Student: The target is a DUF427 domain-containing protein from Goekera deserti: MTTARWNGTVIAESDDIVTVEGNAYFPRESVVGDVLRPSATTSHCPWKGEASYFSLEVDGKTNTDAVWTYDAPKDAAAEITGRLAFWKGVEVS

The starting nanobody, numbered sequentially along its chain, is: QVQLVESGGGLVQAGGSLRLSCAASGSVSTPYARGWYRQAPGKQRELVAAINSNYYAVYADSVKGRFTLSRDNAKNTVYLQMNSLKPEDTAVYYCNVRAYYSYWGQGTQVTVSS

The predicted pose of the binder on its target:
Amino acid sequence: MTTARWNGTVIAESDDIVTVEGNAYFPRESVVGDVLRPSATTSHCPWKGEASYFSLEVDGKTNTDAVWTYDAPKDAAAEITGRLAFWKGVEVS
Amino acid sequence: QVQLVESGGGLVQAGGSLRLSCAASGSVSTPYARGWYRQAPGKQRELVAAINSNYYAVYADSVKGRFTLSRDNAKNTVYLQMNSLKPEDTAVYYCNVRAYYSYWGQGTQVTVSS
């Protein structure tokens, strides 16, 4: 069981993790509670494609763009399609 | 295990520039998210700049337009170019690598005199 926490609050938990570049990718359905907020931010990775971002909102605090996903990755990254990865102080254990 | 070595700190006059370097070694696979934090005496450690494995970089509002984060994956090194330095930038700067856990360097002192 792999768990993602931010400020001590569990935000995702799953046994079904794909690890790429040291980032744990969680199934979208593994998110705990209504913590994701839309973001217009995108970024481009040469081999994975275009990442989209969400912000986290937990207990009235916001972590802007702390979550990313690849909805339509390039073929080499197909295994992470639709999964969520976390950064900016989110702990995975 | 990950070992981080910061360099490039020092004393500089206000308006000056410094370039910090952080070389990572050990079991670090590129391109883990990397960044810089700083801590002034009596204050909490704060994020200065970070770049993730998707090549997206974020900056603290107080340093936007003055500081630039870059990475050299072949050397497993990140750089922080600090321009237009102010006395308020005086702090110990810590390199950070985010993998499963966060790894921290020992810190490098930056002192900006008026």
């Amino acid at each position: 069981m792999t768990t993602a926490r931010w400020n001590g609050t569990v935000i995702a938990e799953s046994d079904d993790i794909v690890t790429v570049e040291g980032n744990a990718y969680f199934p979208r359905e593994s998110v705990v509670g209504d913590v994701l907020r839309p973001s217009a931010t995108t970024s481009h990775c040469p081999w994975k494609g275009e990442a989209s971002y969400f912000s986290l909102e937990v207990d009235g605090k916001t972590n802007t763009d702390a979550v990313w996903t690849y909805d339509a990755p390039k073929d080499a990254a197909a295994e992470i399609t639709g999964r969520l990865a976390f950064w900016k102080g989110v702990e995975v254990s | 295990q990950v070992q981080l070595v910061e360099s490039g700190g020092g004393l500089v006059q206000a308006g000056g520039s410094l370039r910090l370097s952080c070389a990572a070694s050990g079991s670090v696979s590129t391109p883990y998210a990397r960044g810089w934090y700083r801590q002034a005496p009596g204050k909490q450690r704060e994020l200065v700049a970070a770049i993730n494995s998707n090549y997206y970089a974020v900056y603290a509002d107080s340093v936007k337009g003055r500081f630039t984060l870059s990475r050299d994956n072949a050397k497993n090194t990140v750089y922080l170019q600090m321009n237009s330095l102010k006395p308020e930038d005086t702090a110990v700067y810590y390199c950070n690598v985010r993998a499963y856990y966060s790894y921290w360097g020992q810190g490098t002192q930056v002192t900006v005199s008026s």

Tutor: Every effect described here comes from a computed assessment of a predicted interface, so neither structures nor outcomes are measured.

Student: What does T30N/Y32N/A33V/Y101R do to the nanobody?

Tutor: It ranks far higher and becomes the template, the design that further substitutions build on. In CDR1, A33 only grazes target W87, whereas valine packs against both W68 and W87. N32 gives up the tyrosine's packing on target E21 and G22, while binder S29 gains contact with E21. Binder N30 and R101 merely brush the target. Better cover for the two tryptophans is a plausible cause, but no substitution is isolated.

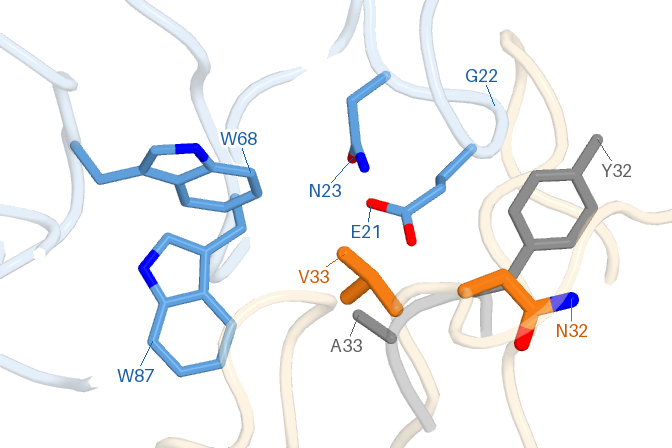
A33V and Y32N near target E21, G22, W68 and W87, with old side chains gray, new ones orange and target residues blue. Only one of the repeated predictions is pictured each time, with dashes for its possible hydrogen bonds; the description keeps to bonds found in a majority of the models.

Student: What about N30R/Y55D on that template?

Tutor: It comes out far behind, with no reliable placement on the target. In the template, N30 hardly reaches target E21, while Y55 in CDR2 rests on target C45 and P46. A small, charged aspartate probably suits that nonpolar patch poorly.

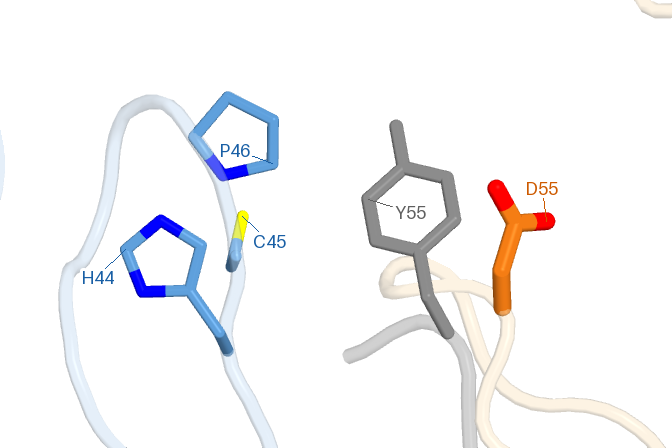
Y55D laid onto the template's pose, beside target H44, C45 and P46.

Student: And if Y55D has a different partner, in P31I/Y55D?

Tutor: That also ranks far lower. I31 loses the proline's contact with target E21, and D55 only skims target H44 and P46. Binder N32 gains hydrogen bonds to the target backbone, but binder V33 leaves target W68. Both designs with D55 fall behind, which casts suspicion on it without isolating it.

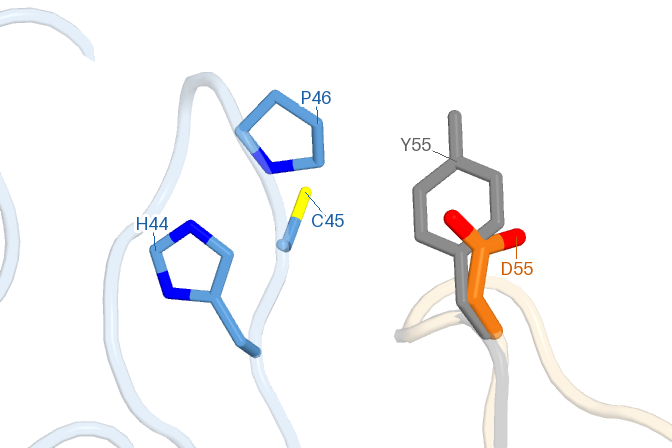
Y55D with target H44, C45 and P46.

Student: How does P31R/N52P/V58S/R101N fare?

Tutor: Far worse, and its pose is too uncertain to read. The template's N52 hydrogen-bonds to target Y53 and lies against W68 and W87, while its V58 covers target W87 and K88. Proline lacks the amide and constrains the backbone, and serine offers less nonpolar surface, so either could unsettle CDR2.

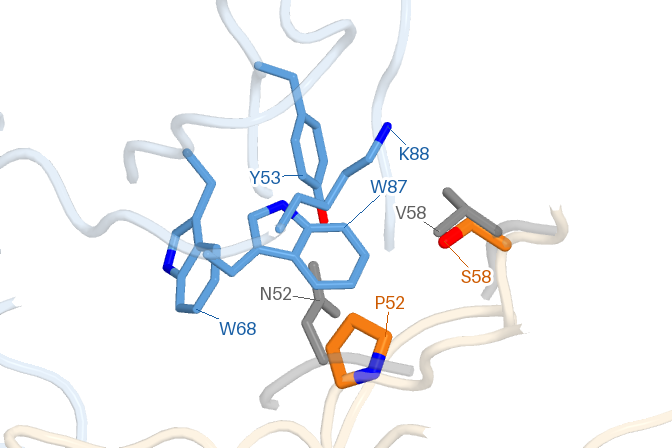
N52P and V58S superposed on the template's pose, near target Y53, W68, W87 and K88.

Student: What happens with S53D/N54S?

Tutor: It is predicted to bind much more weakly. Binder D53 gains hydrogen bonds and a salt bridge to target K48, but sits near the like charge of target E21. S54 loses the asparagine's hydrogen bonds to target K48 and Y53, and its packing on A51, W68 and Y70. Repulsion and a looser fit may outweigh the new bonds.

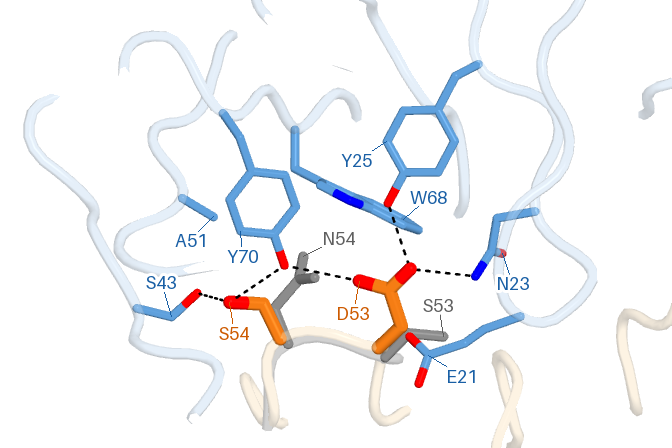
S53D and N54S among target E21, N23, S43, W68 and Y70.

Student: Where does P31N/V33F/A50V/Y55Q land?

Tutor: Far below the template, without a dependable pose. Binder V33 and A50 already touch target W87, so enlarging both may crowd it. The design also removes the proline that meets target E21 and the tyrosine over target C45 and P46.

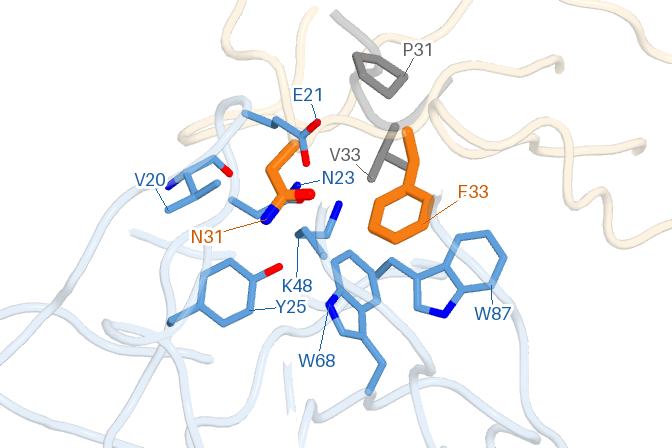
V33F and P31N overlaid on the template's pose, near target E21, N23, W68 and W87.

Student: What do two tryptophans do, in N54W/Y55W?

Tutor: The design ranks far worse, and no clear binding arrangement emerges. Binder N54 normally nestles against target A51, W68 and Y70, hydrogen-bonding to K48, Y53 and Y70. Tryptophan is probably too bulky there, although binder W55 may contribute too.

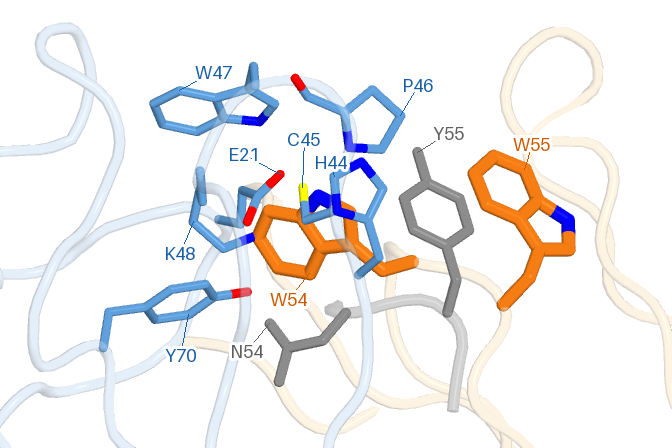
N54W and Y55W placed in the template's pose, near target C45, P46, K48 and Y70.

Student: And R98G/Y100I, in CDR3?

Tutor: It falls far behind in the prediction. R98 hydrogen-bonds to the backbone of target F86 and V90, while glycine makes no lasting contact. Y100 bonds to target T2 and G22 and lies across A24 and V92, while isoleucine just grazes target V90. The pose shifts and CDR1 contacts disappear, suggesting that this pair helps orient the nanobody.

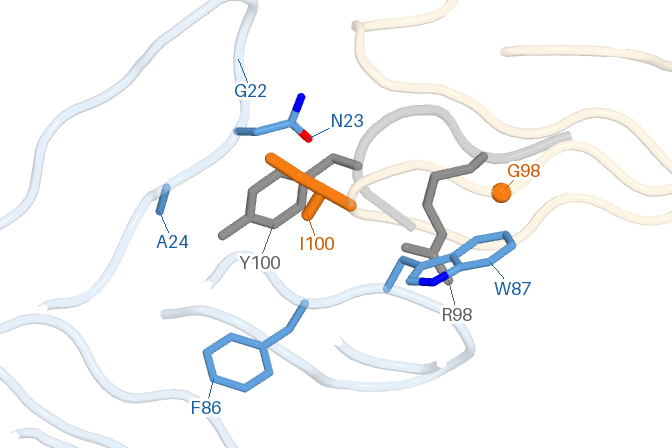
R98G and Y100I near target G22, A24 and F86, with the old binder laid onto the new pose.

Student: How about N32Y/Y56V/R98I/Y100Q?

Tutor: It ranks much lower. The restored Y32 meets target E21 and G22 again, but V56 keeps only target W87, losing T41, Y53 and the hydrogen bond to D65. I98 trades the arginine's hydrogen bonds for packing on target W87. Q100 retains the backbone bond to target G22 but none of the tyrosine's side-chain contacts.

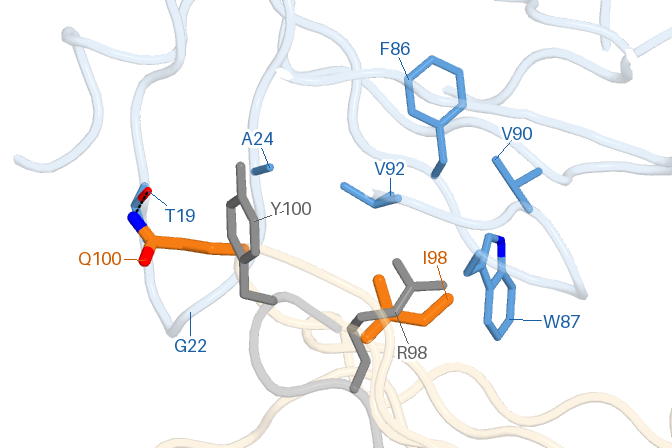
R98I and Y100Q with target G22, A24, F86, W87 and V90.

Student: What comes of N54S/Y56F/Y100S/R101A?

Tutor: Much weaker predicted binding. F56 preserves the ring's packing but, lacking a hydroxyl, loses the bond to target D65. S54 holds only its bonds to target S43 and Y70, and binder S100 and A101 make no stable contact. The cost may be spread over both loops.

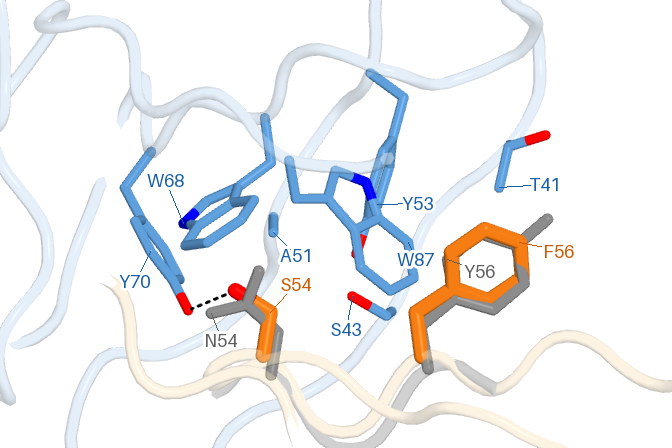
N54S and Y56F amid target T41, S43, Y53, Y70 and W87.

Student: And S29H/N52D/Y56T/R98E?

Tutor: It ranks far worse and cannot be placed with confidence. Glutamate's side chain cannot donate the hydrogen bonds that R98 gives the target backbone, D52 would put a charge against target W68 and W87, and T56 lacks the tyrosine's broad ring. Any of these could matter.

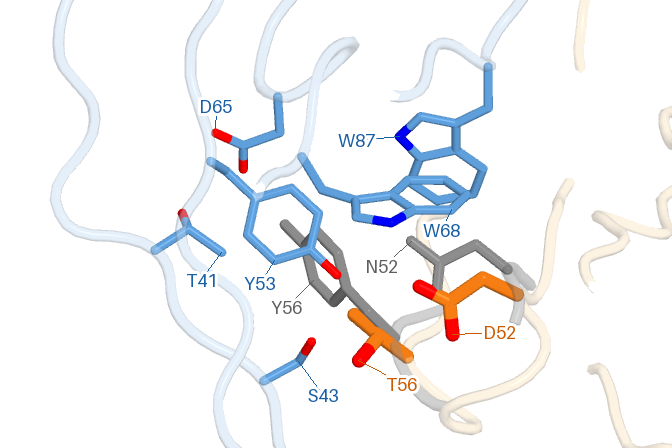
Y56T and N52D mapped onto the template's pose, near target Y53, D65, W68 and W87.

Student: How does N32I/N54S/V58L/R101T compare?

Tutor: It comes out far behind. I32 gains packing on target G22 and N23, and L58 keeps the valine's partners. However, S54 loses the bonds to target K48 and Y53 while adding one to W68, and binder S29, P31 and V33 lose contacts. Serine again seems an incomplete replacement for asparagine, though it is not changed alone.

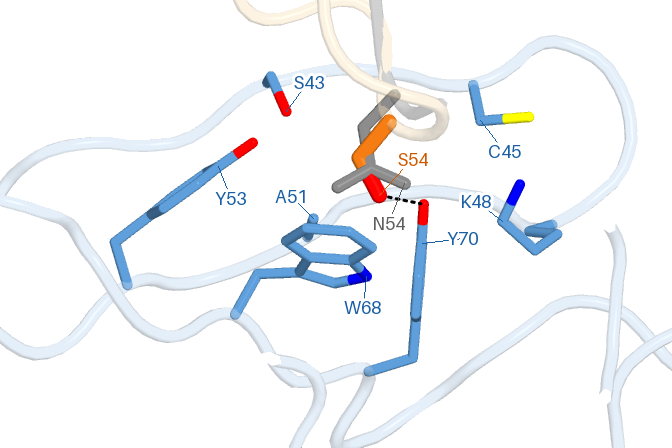
N54S surrounded by target S43, K48, Y53, W68 and Y70.

Student: What is the result for N52W/Y56N?

Tutor: A far lower rank, with no trustworthy pose. Tryptophan may not fit where the compact N52 meets target Y53, W68 and W87. Binder N56, meanwhile, is probably too short to span the surface the tyrosine covers.

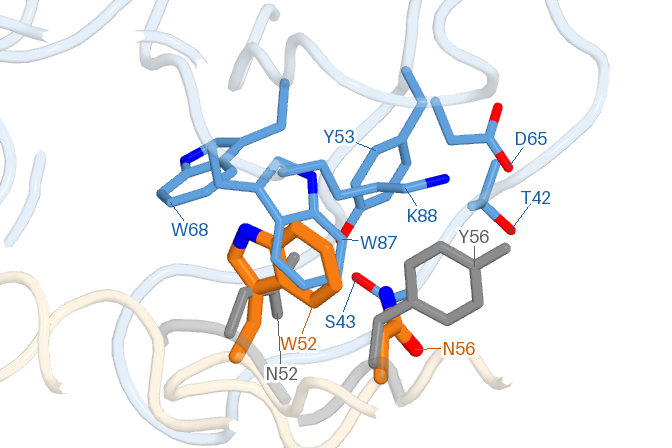
N52W and Y56N set onto the template's pose, near target Y53, D65, W68 and W87.

Student: What does S29G/V58P do?

Tutor: It ranks much worse. G29 loses target E21, and P58 keeps target W87 but loses K88. Elsewhere, binder V33 parts from target W68, and Y100 loses its bond to target T2. Glycine and proline both alter backbone preferences, which might explain those distant losses.

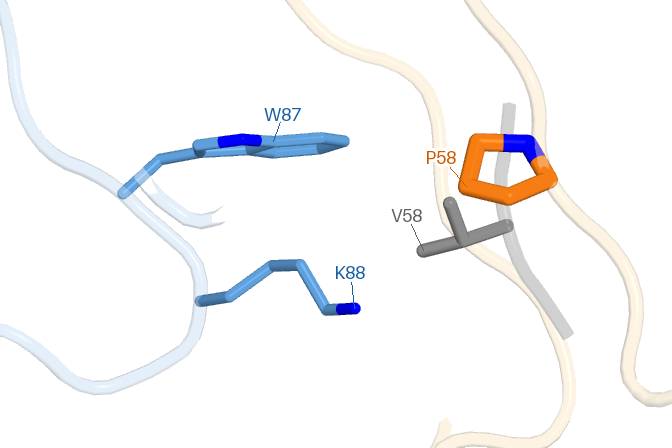
V58P beside target W87 and K88.

Student: And S29F/A57T?

Tutor: This one ranks higher and becomes the template. Where serine touches only target E21, F29 lies against both E21 and G22, and a flat ring plausibly suits the exposed backbone at a glycine. In the binder's framework, Y37 gains a hydrogen bond to the backbone of target G89, and L47 meets target K88. Binder position 57 has no persistent contact before or after, but an indirect contribution remains possible.

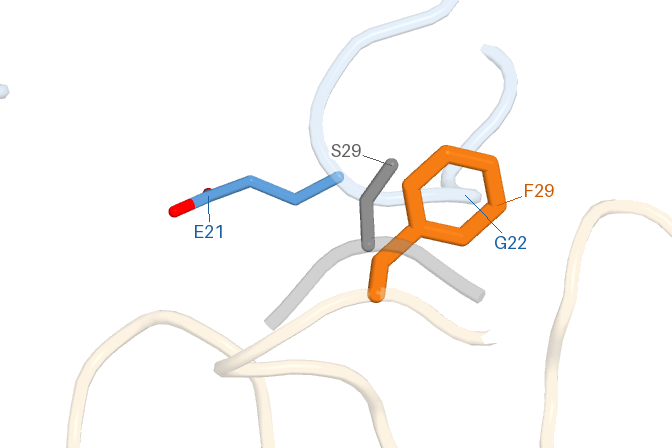
S29F beside target E21 and G22.

Student: On the new template, what about I51T/N54S/R98Y/Y100Q?

Tutor: It ranks far lower and binds in a different modelled pose. Binder T51 and S54 have no steady partners. Y98 moves to the target stretch from S43 to P46, and Q100 to target Y53, W68, Y70 and W87. CDR3 thus takes over CDR2's surface, so these contacts replace the old arrangement instead of adding to it.

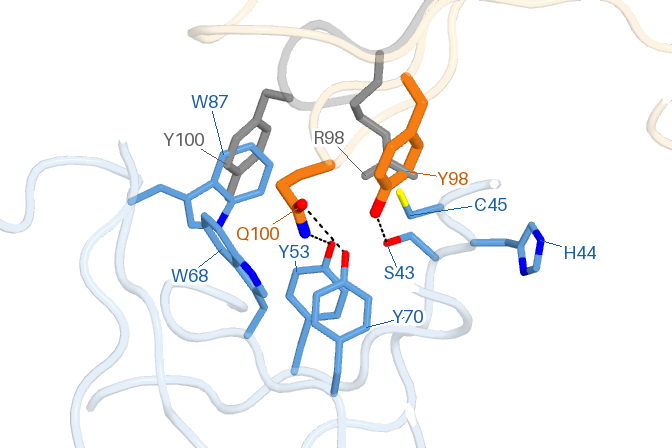
R98Y and Y100Q near target S43, H44, Y53 and W68, with the old binder superposed on the new pose.

Student: How does N32L/Y56E/V58D/Y100K do?

Tutor: It is predicted to bind far more weakly. D58 forms a salt bridge with target K88 but leaves W87. E56 keeps target Y53 and W87 while losing T41, S43 and D65, and binder K100 and L32 make only glancing contact. The charge pair apparently cannot offset losses that include both tyrosines.

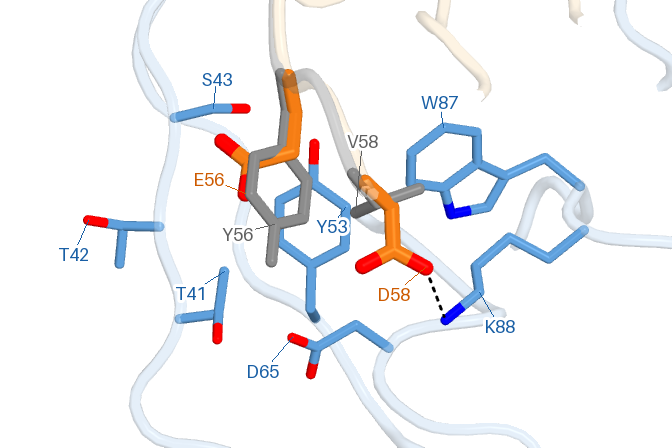
Y56E and V58D with target Y53, D65, W87 and K88.

Student: And N52I/N54L/Y56N/R101F?

Tutor: It ends up far behind, with its pose unresolved. The side chains of I52 and L54 cannot make the asparagines' hydrogen bonds, and N56 removes an aromatic ring. Although this part of the target is rich in aromatics, it seems to need polar partners as well.

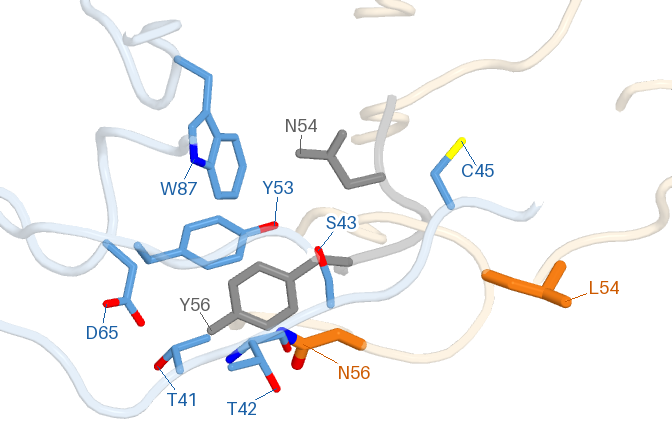
Y56N and N54L near target T41, S43, Y53, D65 and W87.

Student: Which design is best overall?

Tutor: The one carrying S29F/T30N/Y32N/A33V/A57T/Y101R, which ranks far above the start and has a confidently predicted interface: QVQLVESGGGLVQAGGSLRLSCAASGSVFNPNVRGWYRQAPGKQRELVAAINSNYYTVYADSVKGRFTLSRDNAKNTVYLQMNSLKPEDTAVYYCNVRAYRSYWGQGTQVTVSS

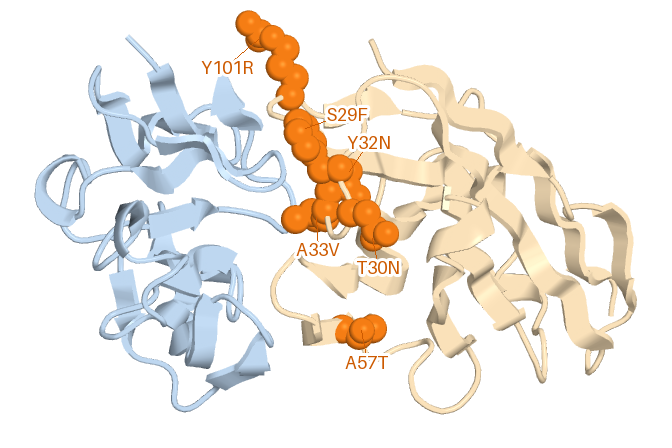
The whole final complex, with the target pale blue, the binder pale orange and side chains that differ from the start as orange spheres.

Student: So what does this target want from a binder?

Tutor: The predictions favor a CDR2 that combines compact hydrogen-bonding residues with aromatic rings. Binder N52, S53 and N54 bond to target N23, K48, Y53 and Y70. Binder Y55 covers target C45 and P46, and Y56 packs broadly while bonding to target D65. Around target W87, they favor modest nonpolar side chains: binder V33, A50 and V58. In CDR3, they favor R98 as a donor to the target backbone and Y100 as a ring over target A24 and V92. In CDR1, F29 and P31 suit the surface around target E21.

Because substitutions come in groups, these preferences are inferences. They argue against bulky replacements at binder 52 and 54, shortening N54 to serine, removing R98 or the interface tyrosines, and putting prolines or acidic residues into CDR2, even where a salt bridge can form.